The target is a DUF4136 domain-containing protein from Marinoscillum. The site considered here comprises a strand, with neighbouring loops and helices.

Target sequence: MSNRISSPDKSSLFLLLFSFLFSCHPKVVDFVNTKSNFNAFDSYLVVNFKANQTDISEEGRKILSEIEQNIHLEMNRRAYRPINTNPDLVVRYELISNQAIKTQQNNYGYSPYSTFPSQSYITVKAVLESALLIEITDVKTKKLVWQASVDMDKYTKKSKQEEIIKDAVTNLFDTYLYRANSNTPDESLISAK

Starting minibinder, 63 residues: MVELLSPNRVRIYFKDPDGDYFHMRITKEFFEDLGGDFFKENLGFSEKENEETVAKVRELLKL

Computed backbone of the complex, before any changes:
């Protein structure tokens, strides 16, 4: 008398996954000044020269605050330190619309850094109808270190505002691969997907 | 100088009006929205540099 448990036949067939479902390539452009002394950079100040408008809605203020929070997260990941006086870097951000580009060249600021050269107009002047721009400037030399812009029109779907803003800032900072006090780019800073 | 970085991205080396050396990186989708004079009008390229850059980017991105 023998009892046996027979193995069932098996077939393992897994249908492939659509890996390209992930990928909507946003319209991103960045500029890097390759002569920047990244080894000398440790501290930063975030600015928005248009943030002094007193008629900004509560929703508008929340959007600006979310952008700034995500900028701080990305700078902190890179070991930069926020400071209000004598920073090494100024990190400027701006939400840009096509109407604002057509009717205003620049800017206002109440910041001592608002007189830096207007390299911020290089990328968005004629192309993006709605954009988030982030720019890093070396305070000592007054020269651009990095600037990046992303098209915000692709984010009009049902996504939550917080996720839209995080994704936009993440996509921009995926082009800035420098840590504080290092001239060596670090590709591990690119967001895990 | 223009380099292909991936099927959808190029790097463009240039010297800005102040004499600093930059590279810019653009996606194919960004480039497709540019006017034909973008580099001349916005980055200080000569007419010849603009035309050569547009042609090279189109070649590398298979446009």
């Amino acid at each position: 008398m023998s009892n046996r448990i027979s193995s069932p036949d098996k077939s393992s067939l897994f249908l492939l996954l659509f890996s390209f479902l992930f990928s909507c390539h946003p319209k991103v452009v960045d500029f890097v000044n390759t002569k920047s002394n990244f080894n000398a950079f440790d501290s930063y100040l975030v600015v928005n020269f248009k943030a002094n408008q007193t008629d900004i809605s509560e929703e508008g203020r929340k959007i600006l605050s979310e952008i700034e929070q995500n900028i701080h997260l990305e700078m902190n990941r890179r070991a930069y330190r926020p400071i209000n006086t004598n920073p090494d870097l100024v990190v400027r951000y701006e939400l840009i619309s096509n109407q604002a580009i057509k009717t205003q060249q620049n800017n206002y600021g109440y910041s001592p850094y608002s007189t830096f050269p207007s390299q911020s107009y290089i990328t968005v002047k004629a192309v993006l109808e709605s954009a988030l721009l982030i720019e890093i400037t070396d305070v000592k030399t007054k020269k651009l270190v990095w600037q990046a812009s992303v098209d915000m029109d692709k984010y009009t779907k049902k996504s939550k505002q917080e996720e839209i803003i995080k994704d936009a800032v993440t996509n921009l900072f995926d082009t800035y691969l420098y840590r504080a006090n290092s001239n060596t780019p670090d590709e591990s800073l690119i967001s895990a997907k | 100088m223009v380099e292909l970085l991936s099927p959808n991205r190029v790097r463009i080396y240039f010297k800005d009006p102040d004499g600093d050396y930059f590279h810019m990186r653009i996606t194919k989708e960004f480039f497709e929205d540019l006017g034909g004079d973008f580099f001349k009008e916005n980055l200080g390229f000569s007419e010849k540099e603009n035309e050569e850059t547009v042609a090279k980017v189109r070649e590398l991105l298979k446009l």

Nothing here is measured at the bench: structures and outcomes alike are computed predictions. Each candidate makes one or more swaps in the incumbent, the best design so far, and is compared with it. The first incumbent is the starting design, which has no reliable placement on the target. Residues belong to the binder unless marked as the target's.

## Candidate 1

What happens with N8Q in a loop, F14Y in strand 2 and D33A in helix 1?

Prediction: The candidate is a poorer predicted binder. It lengthens an amide, adds a hydroxyl and removes a charge, but neither design docks convincingly, so contacts cannot explain the decline.

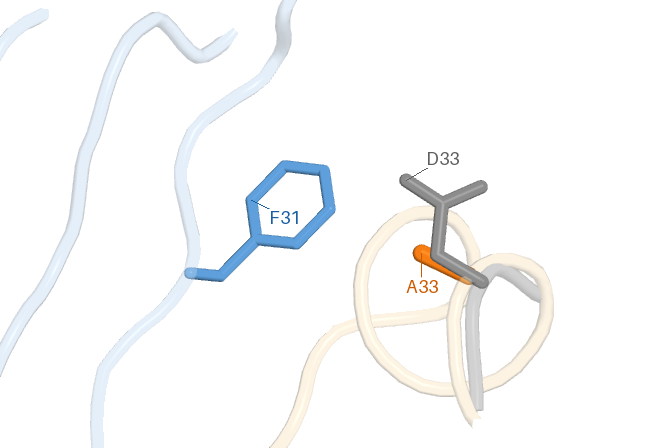
D33A is overlaid near target F31, with the old side chain gray, the new one orange and target residues blue. Here and below, any dashes link polar atoms that lie close in one sampled model; a bond that most other predictions lack is treated as absent in the text.

## Candidate 2

How does H23N, in strand 3, fare?

Prediction: It underperforms in silico. A small amide replaces the histidine ring, and the binder still lacks a settled position from which to read a cause.

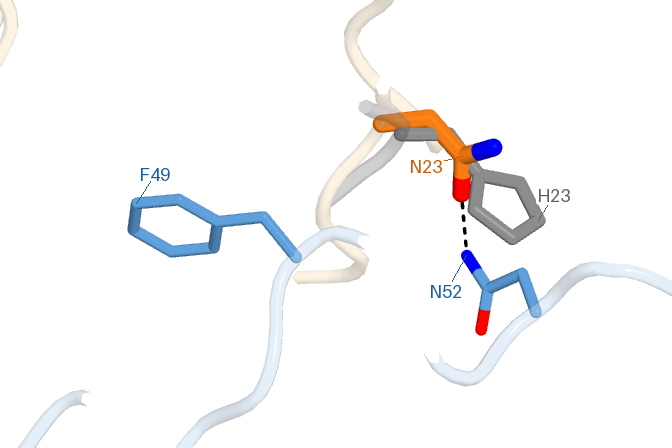
H23N is overlaid near target F49 and N52.

## Candidate 3

What comes of D20E in strand 3 with E29L in helix 1?

Prediction: Predicted binding stays about level. One acid grows longer and another gives way to a hydrophobic side chain, with no dependable interface emerging. Neither swap is kept.

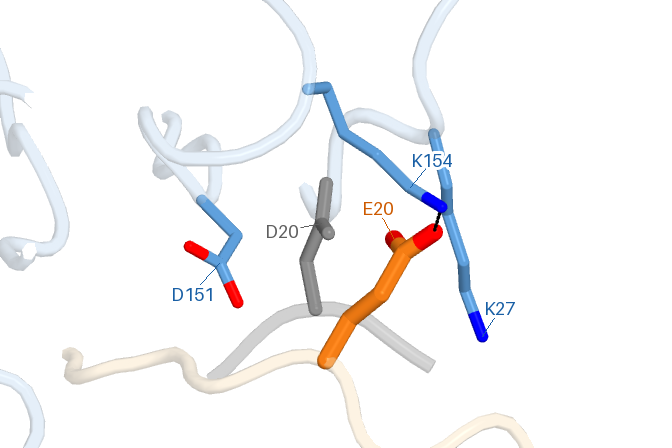
D20E is overlaid near target K27, D151 and K154.

## Candidate 4

What does M24Y do in strand 3?

Prediction: It makes a poorer predicted binder. A bulky aromatic replaces flexible methionine, but with placement uncertain before and after, the reason is unclear.

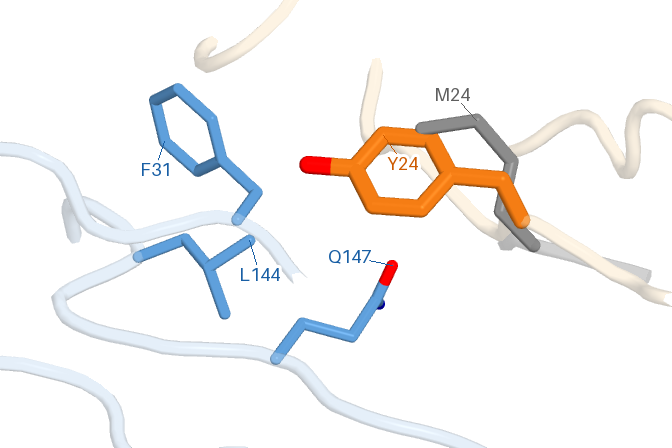
M24Y is overlaid near target F31, L144 and Q147.

## Candidate 5

How do T27P in strand 3 and F30V in helix 1 perform together?

Prediction: The pair underperforms in silico. Proline restricts the backbone and valine removes bulk, yet no trustworthy pose appears. The starting design remains the incumbent.

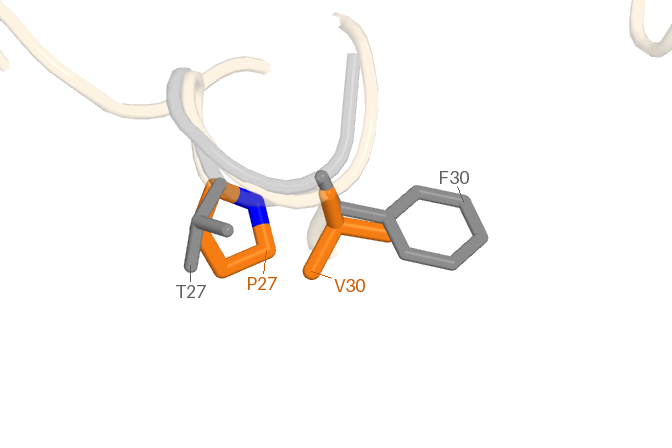
F30V and T27P are overlaid, with no target residue close enough to draw.

## Candidate 6

What is the effect of L34F, in a loop?

Prediction: Computed binding is essentially unchanged. The larger hydrophobic side chain leaves the docking unresolved and is not retained.

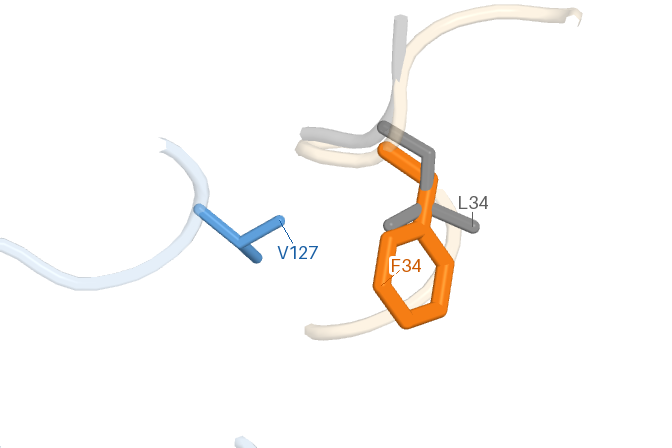
L34F is shown near target V127.

## Candidate 7

What if Y21D and T27P are combined in strand 3?

Prediction: This is a better predicted binder, and it becomes the incumbent. The binder now takes a definite position. D21 forms a backbone-to-backbone hydrogen bond with target T34, engages that residue in further backbone hydrogen bonding, and rests against target K35. P27 meets target K27.

A small acid plausibly suits the neighbourhood of a lysine better than tyrosine does, although no salt bridge is seen. This comparison alone cannot divide the credit between the swaps.

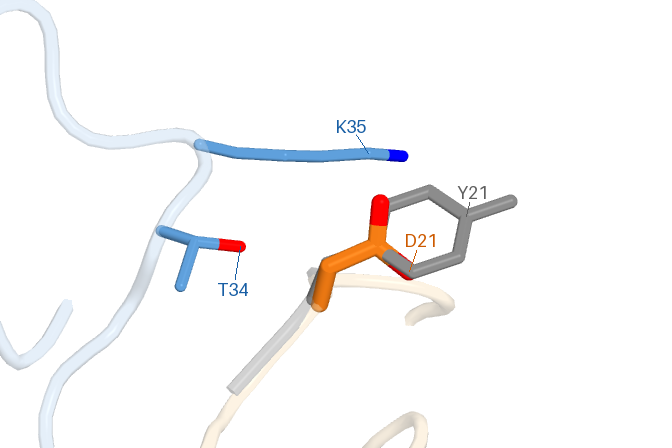
Y21D is overlaid beside target T34 and K35.

## Candidate 8

How does F30V, in helix 1, behave in this background?

Prediction: It outperforms the incumbent by a wide margin in silico and is carried forward. F30 lies against target V29, whereas V30 touches both target V29 and K27, and P27 gains contact with target V28. The smaller side chain probably lets this end of the binder sit more snugly.

This design differs from candidate 5 only in having aspartate instead of tyrosine at position 21, so that choice matters when P27 and V30 are present.

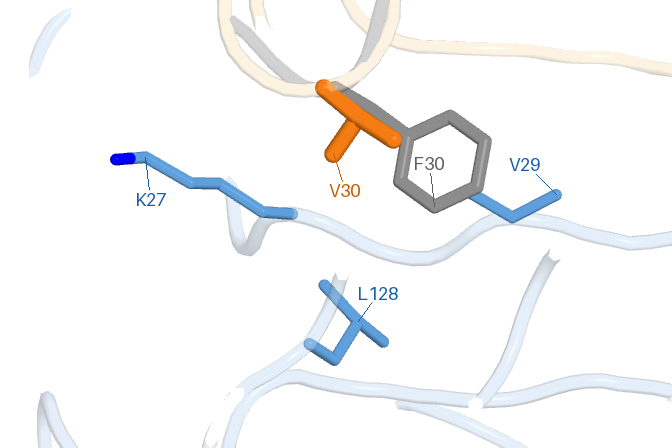
F30V is overlaid beside target K27, V29 and L128.

## Candidate 9

What follows from E41N in helix 2?

Prediction: The candidate roughly ties in silico, and the incumbent stays. Neither glutamate nor asparagine keeps in contact with the target, which fits the indifference to losing this charge.

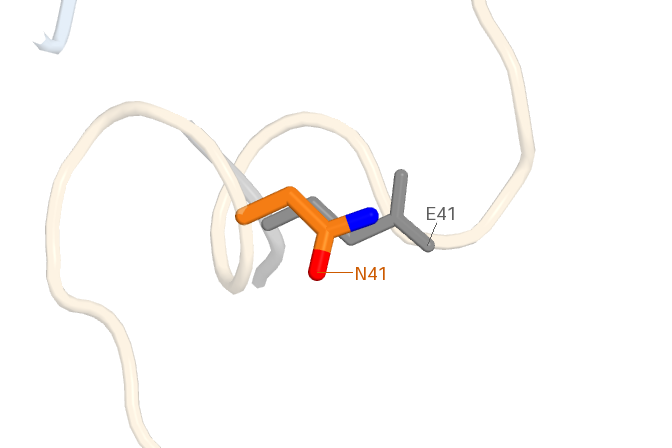
E41N is shown with no target residue close enough to draw.

## Candidate 10

What about D21Y and H23R in strand 3, plus E47K in helix 3?

Prediction: The result is a far poorer predicted binder. The contacts do not show why: Y21 retains the interactions with target T34 and K35, R23 keeps the backbone pairing with target V32, and position 47 stays off the interface.

All three swaps make the binder more positive, which may be unwelcome at a site bearing several lysines. The return of tyrosine also echoes candidate 5, but no single swap can be blamed here.

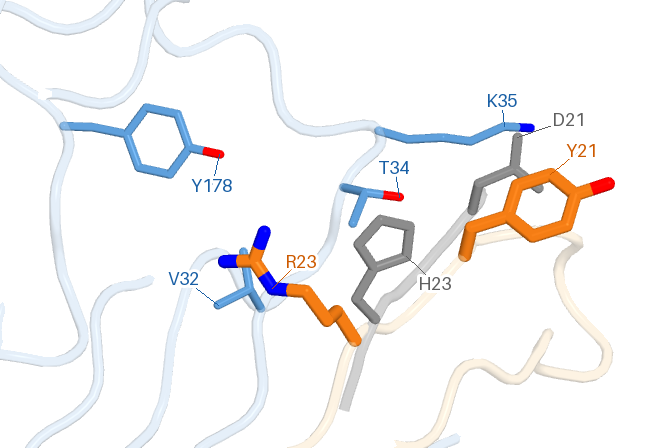
D21Y and H23R are shown with target V32, T34, K35 and Y178.

## Candidate 11

How does the design respond to F22L in strand 3?

Prediction: It underperforms badly in silico. F22 nestles against target V32, N33 and L144, while L22 reaches only target N33. Leucine is still hydrophobic, but it apparently lacks the reach and broad face needed to span the target's strand and the adjacent loop.

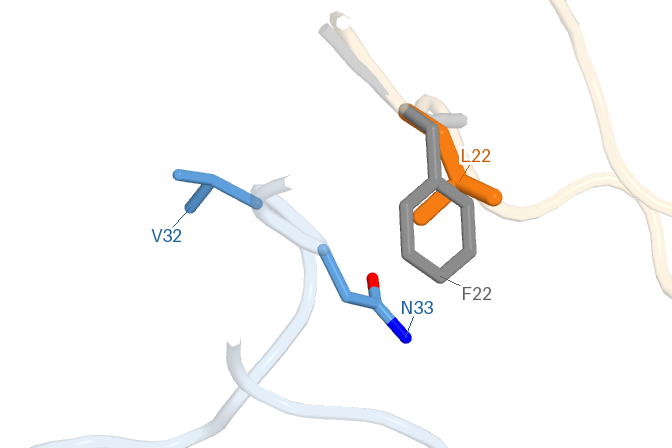
F22L is overlaid beside target V32 and N33.

## Candidate 12

What do the loop swaps P7V and P17A bring?

Prediction: They give a poorer predicted binder. Neither position has a lasting target contact before or after. The prolines may help hold the binder's loops in shape, though that is only an inference.

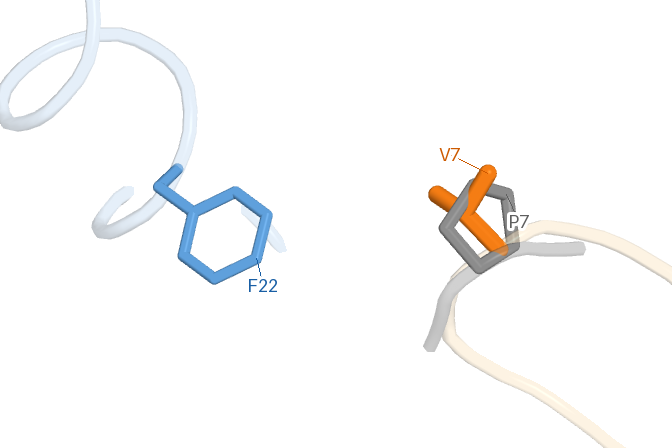
P7V is shown near the target's F22.

## Candidate 13

Where do D21E in strand 3 and F38Y in helix 2 lead?

Prediction: The candidate outperforms the incumbent in silico and replaces it. F38 only grazes target T123, whereas Y38, with its added hydroxyl, hydrogen bonds to that residue's backbone. E21 preserves the bonding to target T34 but loses touch with target K35. Elsewhere, R9 gains a hydrogen bond to the backbone of target P26.

The tyrosine offers a plausible explanation, but the two swaps are not tested separately.

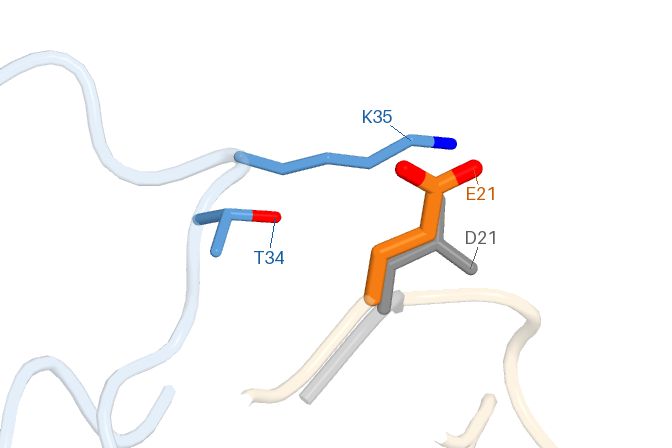
D21E is shown with target T34 and K35.

## Candidate 14

What happens when strand 3 takes D20E, E21D and H23I?

Prediction: A better predicted binder results, and all three swaps carry forward. E20 keeps the hydrogen bond to target N33 and the contact with target K143, while giving up D20's packing against the former and salt bridge with the latter. D21 regains target K35. Like histidine before it, I23 pairs with the backbone of target V32 and leans on target T34.

G19 also gains a backbone hydrogen bond to target K35, although K15 now sits near that like charge. Isoleucine's preference for strands may steady the pairing, but its contribution cannot be separated from the others.

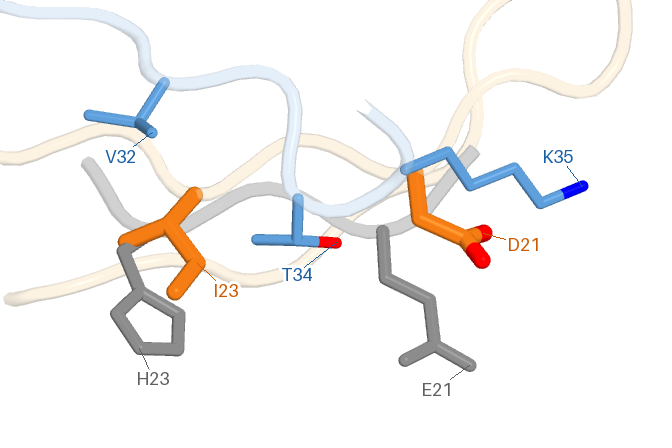
E21D and H23I are shown with target V32, T34 and K35.

## Candidate 15

How does D18V in a loop fare alongside E20A and F22M in strand 3?

Prediction: This combination underperforms in silico. V18 loses a faint contact with target K143. A20 merely brushes target N33, without glutamate's hydrogen bond or its reach to target K143. M22 still meets target F31, V32 and N33 but misses target L144.

The binder shifts, and both G19 and K15 lose their interactions with target K35. The missing contact with target L144 recalls F22L, though the shortened side chain at position 20 could matter as well.

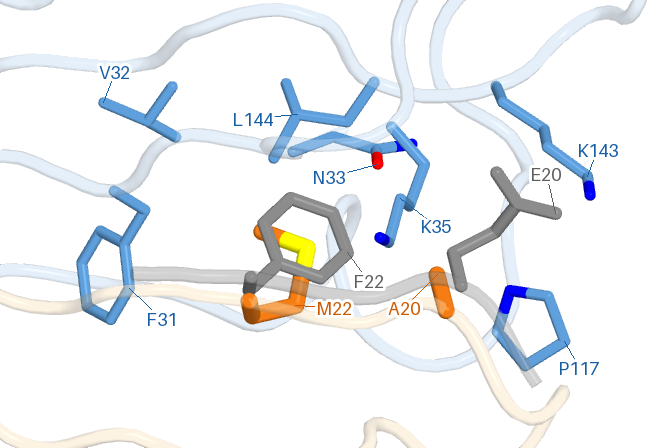
F22M and E20A are shown with target residues including F31, V32, N33, K143 and L144.

## Candidate 16

What is the result of M24L and R25K in strand 3 with L43E in helix 2?

Prediction: It is a much poorer predicted binder, and it no longer docks reliably. In the incumbent, M24 and L43 both press against target F31. R25 pairs backbones with target D30, packs and forms a salt bridge with it, and hydrogen bonds to the backbone of target T175.

An acid beside the target's aromatic ring is probably costly, and lysine may not reproduce arginine's bonding geometry. Any of the three swaps could contribute.

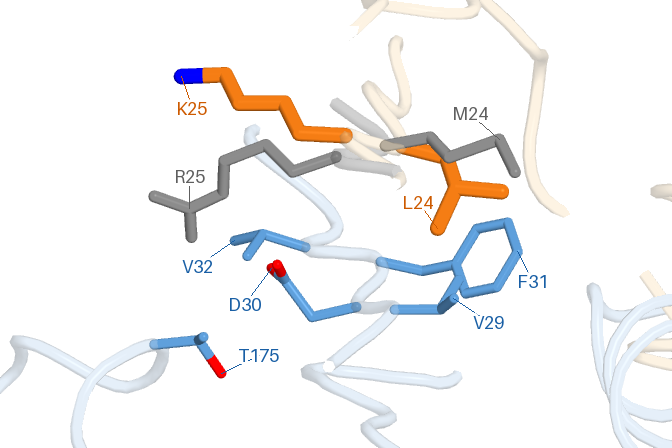
R25K and M24L are laid onto the incumbent's pose near target V29, D30, F31, V32 and T175.

## Candidate 17

What of K15P and D16S in strand 2, together with Y38E in helix 2?

Prediction: The candidate underperforms severely in silico, and its placement becomes uncertain. Beforehand, K15 lies near the like charge of target K35, D16 has no persistent target contact, and Y38 rests on target T123.

Removing the lysine might ease repulsion, but proline lacks the backbone hydrogen used in strand pairing, and glutamate cannot supply tyrosine's flat surface. Damage to the fold and damage to the interface are both plausible.

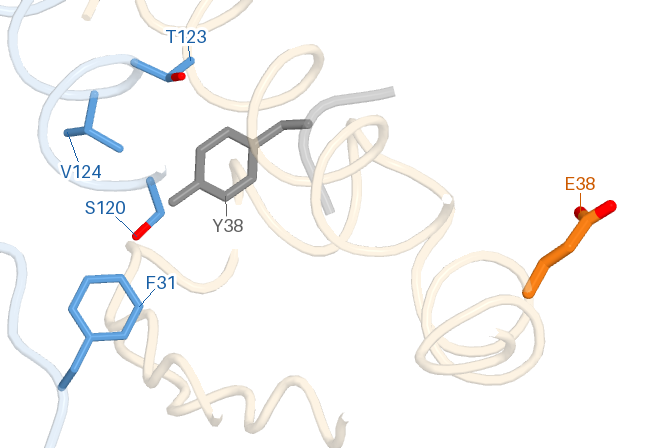
Y38E is laid onto the incumbent's pose near target F31, S120, T123 and V124.

## Candidate 18

How do N8S in a loop, K15R in strand 2 and M24K in strand 3 affect the design?

Prediction: They make it a far poorer predicted binder, with no dependable pose. In the incumbent, N8 makes no regular target contact, K15 is near target K35, and M24 lies against target F31.

K15R conserves charge, while M24K puts a charge into a hydrophobic contact. That makes M24K the likeliest cause, although it is not tested alone.

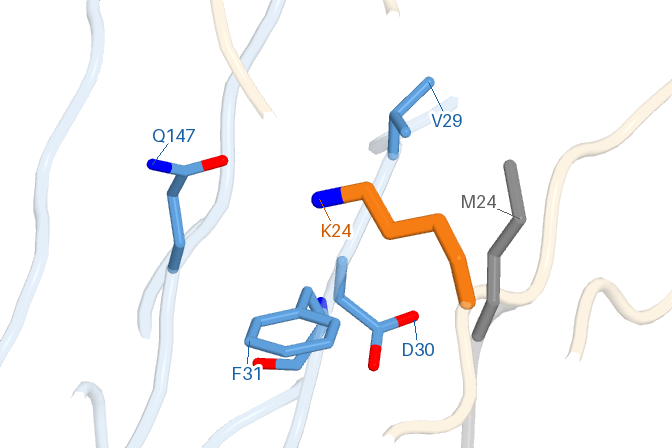
M24K is shown with target V29, D30, F31 and Q147.

## The resulting design

Candidate 14 is the best overall, a far better predicted binder than the start, with a confidently modelled interface. It carries D20E, Y21D, H23I, T27P, F30V and F38Y.

Final sequence: MVELLSPNRVRIYFKDPDGEDFIMRIPKEVFEDLGGDYFKENLGFSEKENEETVAKVRELLKL

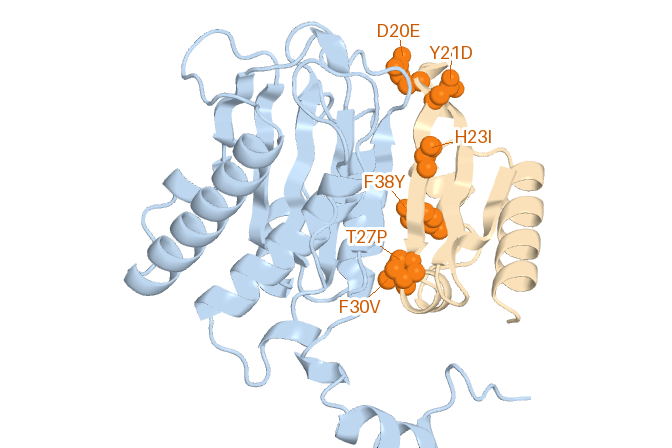
The final complex shows the target in pale blue and the binder in pale orange, with side chains that differ from the start as orange spheres.

## What does this target want from a binder?

The predictions favor a binder strand laid alongside the target's, with the backbones of D21, I23 and R25 pairing with target T34, V32 and D30. Along that strand, position 22 appears to need phenylalanine's reach to target L144. Position 21 does best with an acid, and strand-forming isoleucine suits position 23. An acid at position 20 meets target N33 and K143, while R9 and R25 form salt bridges with target D30.

Around the strand, the models favor hydrophobic cover for target F31, supplied by F14, M24 and L43. Compact P27 and V30 fit against target K27 to V29, and E29 pairs its charge with target K27 and K154. Y38 and N42 rest on target T123, with N42 providing the hydrogen bond in the final design.

The clearest things to avoid are leucine at position 22, phenylalanine at 30 and tyrosine at 21. Less certainly, because the evidence comes from combined swaps, the predictions also disfavor charges beside target F31, a more positive binder, alanine at position 20, proline within strand 2 and removal of the loop prolines.